Minibinder replacements against a Planobispora anti-sigma factor antagonist

This site on the anti-sigma factor antagonist from Planobispora posed a mixed chemical problem. A strand edge offered backbone groups for hydrogen bonding, while the neighboring helix carried nonpolar side chains interspersed with a histidine and acidic residues. A binder spanning both had to accommodate these different surfaces within one small fold. All structures and effects on binding described here were computed, and none was measured.

Target sequence: MGFEVVLGSYGKCAVVHLKGALDLATASALRVMIEHLWDFLQEGCLVLHLSSMTFCDSTGIGAMIGVSNGCGERGVRLVLAEAPVMLRRRLTITGLLPLFEMHDSLEGALSDVGWQPEGAGRVSPFAIEA

Starting binder sequence: NKNYYFEFSFKNPKVLFVFLKKFRKLVRELRAKGIGPEEFDEEIVKKIEKLKKEAEEEVKAAQ

Predicted starting complex, target first:
């Protein structure tokens, strides 16, 4: 399980790449990570990039609801990009789909939130794994 | 008008949380000076990159 965070100064955006499972073992890490980003995100946007998510159970859904609530409290726009079919299905069945703004691609999500890439791409030179 | 961005990947939650604590403190200090993320420049981005390295070294030193 890993998190990759891309922070952009223009538009006050952070992109969080969720990889692997979002469940009991990892939900608190997501929550605490986002909690440490609130001062950066202030009245900006948070994009959760979900293309590499392999599993999400009810605990993971609860964590996403918590992130959504935290964003709403702070005027932060939350966008889910490339949510996998299994997550979309769970959100549909539980009646939670309307809670989340979704885009089929990361590029589309970034464009919609006002990110203006100038030579922009996923920054690999700053990715560090411990 | 350039977009600044940087990316962090963490398999080790100890490194992630050490970095996040440092990052939040830096952002708060900058905001107290009236410098929000939309005003970050190259020097600030370099400071953030240094925080990643510092977090990695602190965790490594504790092993």
């Amino acid at each position: 399980m890993g998190f990759e965070v891309v922070l952009g100064s223009y538009g006050k955006c952070a992109v969080v790449h969720l990889k692997g499972a979002l469940d009991l073992a990892t939900a608190s890490a997501l929550r605490v990570m986002i909690e440490h980003l609130w001062d950066f995100l202030q009245e900006g946007c948070l994009v959760l990039h979900l293309s590499s998510m392999t599993f999400c159970d009810s605990t993971g859904i609860g964590a996403m609801i918590g992130v959504s609530n935290g964003c709403g409290e702070r005027g932060v726009r939350l966008v889910l990009a490339e949510a996998p079919v299994m997550l979309r299905r769970r959100l549909t069945i539980t009646g939670l789909l309307p809670l989340f703004e979704m885009h089929d691609s990361l590029e589309g999500a970034l464009s919609d939130v006002g990110w203006q890439p100038e030579g922009a791409g996923r920054v690999s030179p700053f990715a560090i794994e411990a | 008008n350039k977009n600044y961005y940087f990316e962090f990947s963490f398999k080790n939650p100890k490194v992630l949380f050490v970095f996040l604590k440092k990052f939040r403190k830096l952002v708060r200090e900058l905001r107290a000076k009236g410098i929000g993320p939309e005003e970050f420049d190259e020097e600030i981005v370099k400071k953030i990159e240094k925080l990643k390295k510092e977090a990695e070294e602190e965790v490594k030193a504790a092993q």

Each trial was made from, and compared with, the best binder up to that point, called the parent sequence. Replacements always refer to the binder.

In trial 1, F17L scored about level with the parent sequence and was not kept. F17, in the binder's first helix, had rested against target A29 and V32, whereas leucine only grazed target V32 and H36. The prediction tolerated this looser fit.

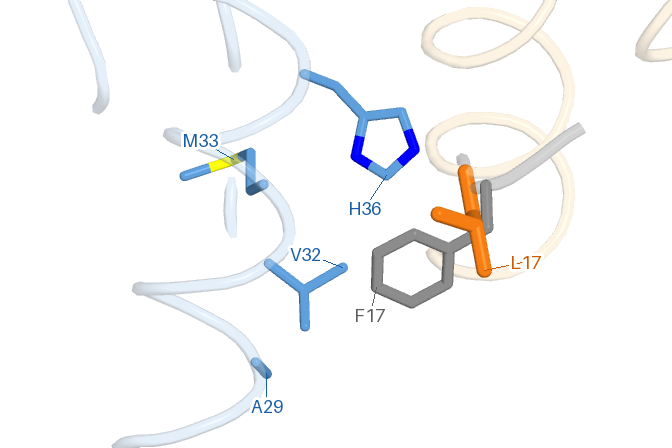
F17L with target A29, V32, M33 and H36, showing the old side chain in gray, the new one in orange and target residues in blue. Each close-up shows one of several predicted models, with close polar atoms joined by dashes; the text goes by what most predictions agree on, which may be fewer bonds.

In trial 2, L16I left predicted affinity essentially unchanged and was not retained. Leucine in the first helix had brushed target F3, and isoleucine lay against target V5. The binder shifted and its strand found new backbone partners, with no net benefit.

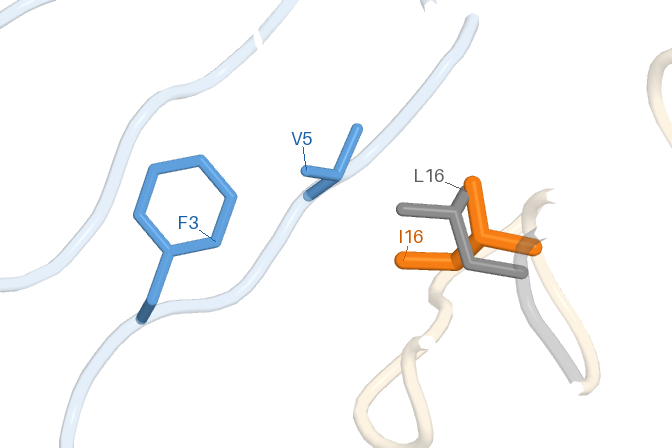
L16I with target F3 and V5.

In trial 3, F8L increased predicted affinity and entered the parent sequence. The backbone of this strand residue switched its hydrogen bonding from target V5 to L7, while binder F6 moved from target L7 to S9 and binder Y5 met target Y10. The smaller side chain may have suited this shifted strand pairing. However, L16I had produced a similar shift without a gain, so the new pairing alone did not explain the result.

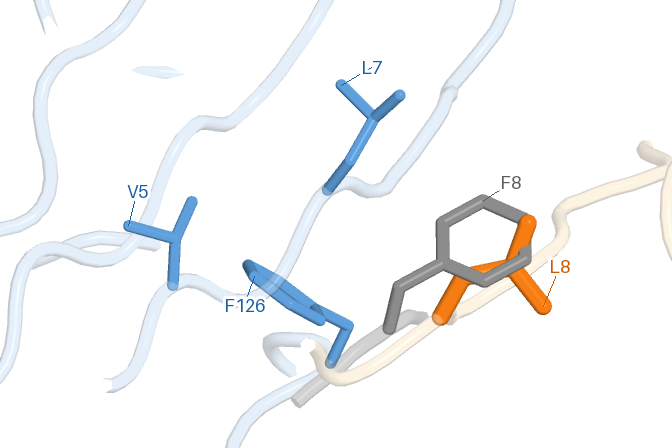
F8L with target V5, L7 and F126.

In trial 4, R24N gave a poorer predicted binder and was dropped. Arginine in the first helix had lain against target H36, but asparagine scarcely reached target H36 and D39. The shorter side chain probably could not cover the histidine ring as well.

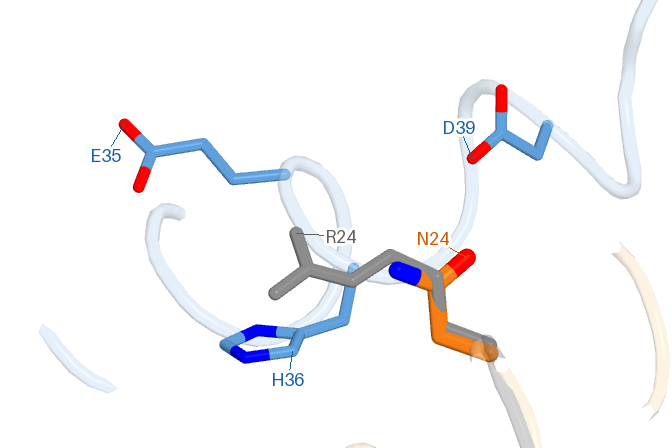
R24N with target E35, H36 and D39.

In trial 5, P13I came out ahead in the prediction and was carried forward. Near the start of the first helix, proline had contacted target F3, and isoleucine settled against target A29. Binder F10 and L16 also gained contact with target V5. The larger, branched hydrocarbon plausibly filled the space between the target's helix and strand edge more fully.

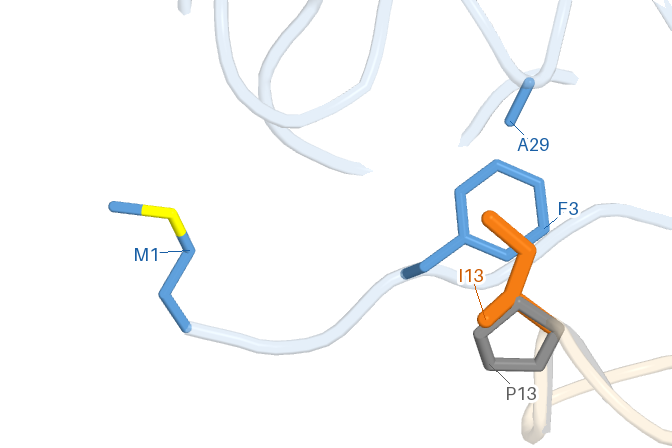
P13I with target M1, F3 and A29.

In trial 6, F6Q scored below the parent sequence and was discarded. Phenylalanine on the binder strand had nestled against target L7, S9 and F40. Glutamine preserved the backbone hydrogen bond to target S9 but lost that packing, and the binder moved. This suggested that the position contributed nonpolar bulk as well as strand pairing.

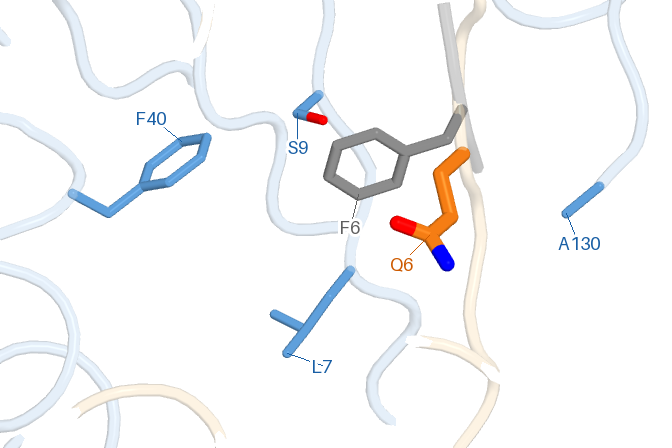
F6Q with target L7, S9, F40 and A130.

In trial 7, Y4L made no appreciable difference to predicted affinity, and tyrosine stayed. This loop residue had only skimmed target S9, and leucine was similarly peripheral beside target S9 and G11. There was apparently little interaction to lose.

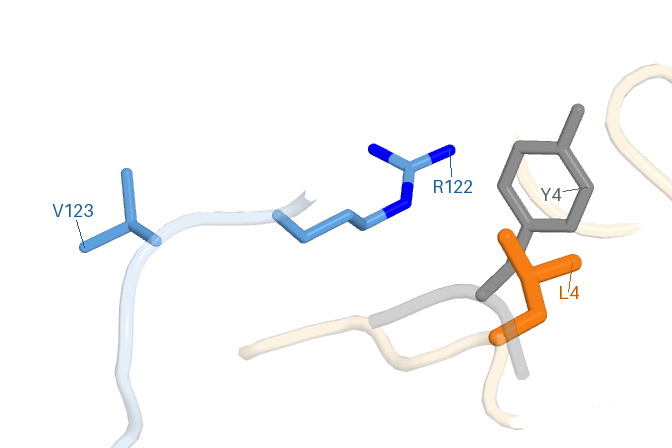
Y4L with target R122 and V123.

In trial 8, N3L scored on a par with the parent sequence and was not adopted. The loop asparagine had made glancing contact with target G11, and leucine found no consistent partner. Added hydrophobicity seemed to offer nothing without a surface to cover.

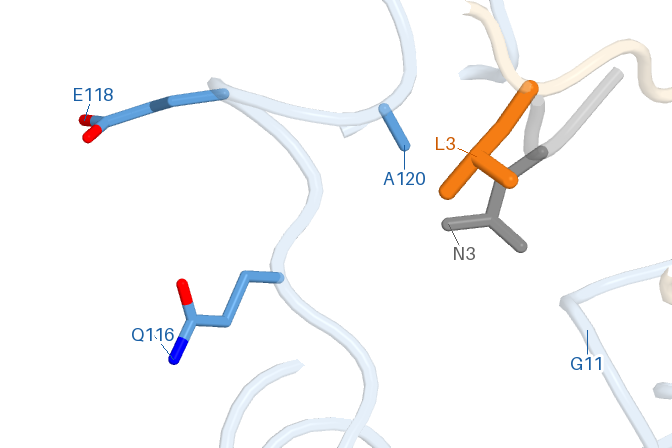
N3L with target G11, Q116, E118 and A120.

In trial 9, R24N, now tested in the parent sequence containing I13, again decreased predicted affinity and was rejected. Arginine's packing against target H36 once more gave way to marginal contact with target H36 and D39, supporting the inference that reach mattered here.

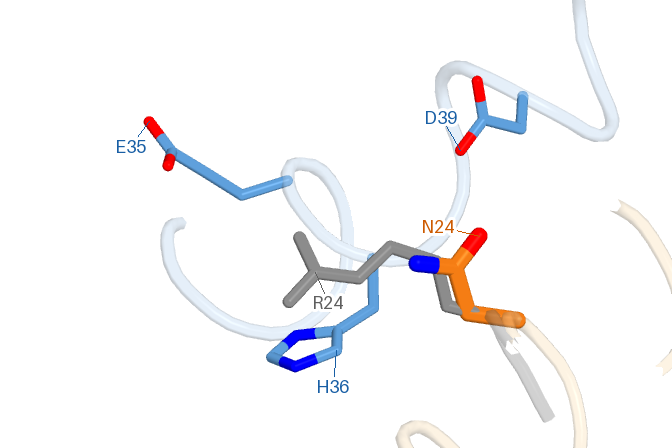
R24N with target E35, H36 and D39.

In trial 10, L8I/F10R/E38R came out far behind in the prediction, and none of the replacements was kept. On the binder strand, position 8 changed its backbone partner from target L7 to F3. Position 10 lost its hydrogen bonding and packing with target V5, leaving arginine just brushing target M1. Loop position 38 moved from target G11 and K12 to Y10. In the displaced binder, F6 lost its pairing with target S9, and binder E7 approached the like charge of target E4. Disrupted strand pairing was a plausible cause, but no single replacement could be blamed.

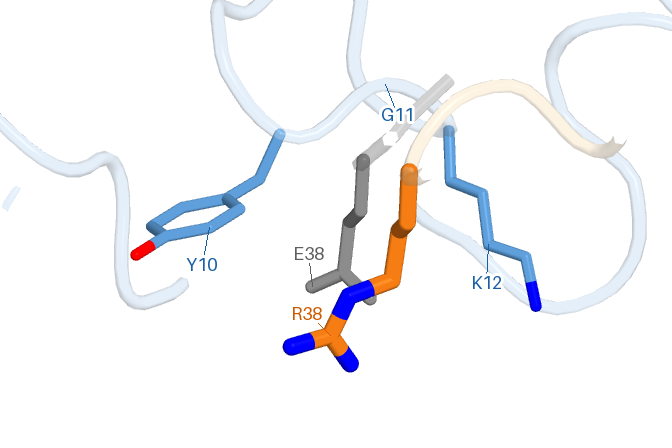
E38R with target Y10, G11 and K12.

In trial 11, L20E sharply decreased predicted affinity and was discarded. Both side chains sat against target M33 and H36 from the middle of the first helix, so the partners stayed the same while the chemistry changed. The likely cost was stripping water from a carboxylate pressed against a largely nonpolar surface. Binder F10 also lost its packing against target V5.

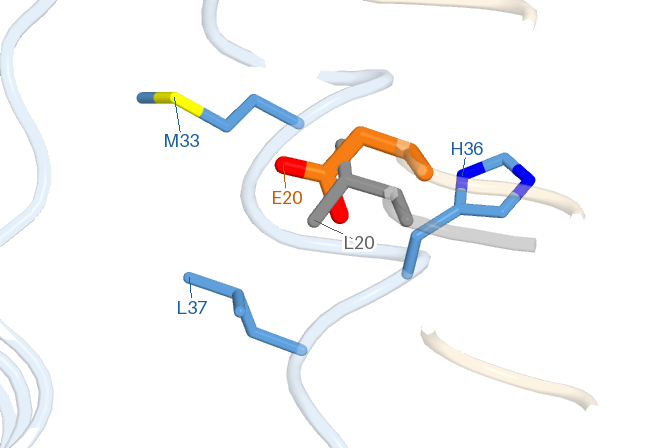
L20E with target M33, H36 and L37.

In trial 12, F40M gave a comparable predicted binder and was not carried forward. Phenylalanine and methionine in this binder loop both leaned on the target's own F40. A flexible nonpolar side chain could apparently stand in for the ring.

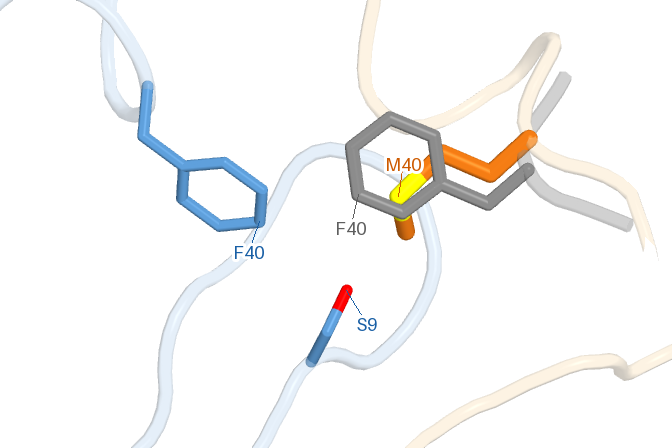
Binder F40M with target S9 and F40.

In trial 13, L20H scored below the parent sequence, so leucine remained. Histidine kept the contacts with target M33 and H36 and added target L37, while binder F10 again lost its packing against target V5. The setback was smaller than with glutamate, consistent with a nonpolar patch that accepted a polar ring poorly and a negative charge still less.

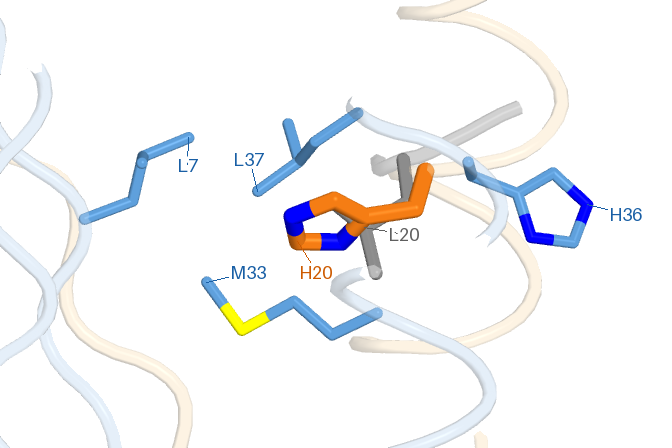
L20H with target L7, M33, H36 and L37.

In trial 14, K11I came out about even in the prediction and was set aside. Either loop residue lay against target E4, suggesting that lysine's positive charge added little. Binder F10 and L16 lost their packing against target V5 without evident cost, which made the F10 contact a doubtful explanation for the results at position 20.

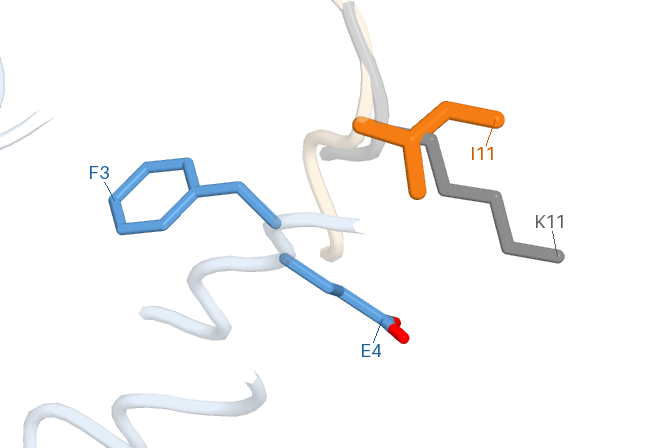
K11I with target F3 and E4.

In trial 15, Y5H/K21P/F40Y gave a better predicted binder and became the parent sequence. Loop positions 5 and 40 kept their respective partners, target Y10 and F40. In the first helix, proline sat against target H36, which lysine had hardly reached. Binder L20 gained contact with target V32, binder F23 met target L7, and binder R31 hydrogen-bonded to the backbone of target Q42. The helix may have seated more closely, although proline often strains helices, and the gain could not be assigned to any one replacement.

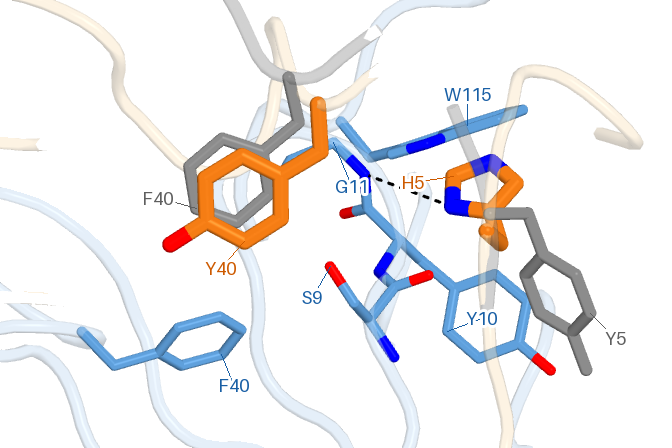
Binder Y5H/F40Y with target S9, Y10, G11, F40 and W115.

In trial 16, R28K left predicted affinity about the same, and arginine was retained. Lysine in the first helix still rested on target D39 but lacked arginine's salt bridge to it. That bridge seemed dispensable, at least while a long, positive side chain remained.

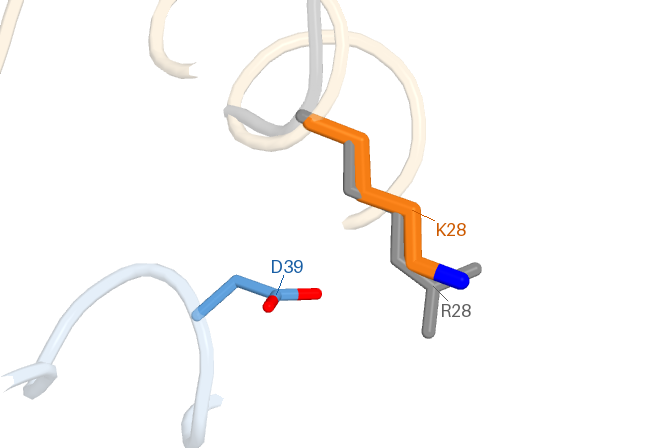
R28K with target D39.

The best design overall came from trial 15. It carried Y5H/F8L/P13I/K21P/F40Y, scored far above the starting binder and had a confidently predicted interface.

Final binder sequence: NKNYHFELSFKNIKVLFVFLPKFRKLVRELRAKGIGPEEYDEEIVKKIEKLKKEAEEEVKAAQ

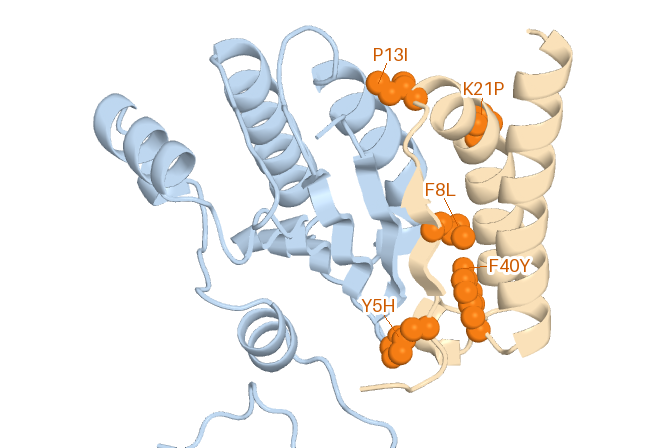
The whole final complex, with the target in pale blue, the binder in pale orange and side chains that differ from the start as orange spheres.

The predictions favored a binder that paired a strand with the target's strand edge and laid a helix across the adjacent surface. Binder F6, L8 and F10 made backbone hydrogen bonds to target S9, L7 and V5, respectively. Phenylalanine was preferred to glutamine at position 6, and leucine to phenylalanine at position 8. Along the binder helix, the predictions favored isoleucine at 13 near target F3 and A29, nonpolar leucine at 20 against target V32, M33 and H36, and the long arginine at 24 over target H36. Binder F23, V27 and R31 extended the interface around target F40 but were never varied, and binder H5, P21 and Y40 were supported only as a set.

The replacements tried singly at binder positions 3, 4, 11, 16, 17, 28 and 40 made little predicted difference. The predictions argued against polar or charged residues at 20, a polar replacement for the ring at 6, a short side chain at 24, and the L8I/F10R/E38R combination that displaced the strand.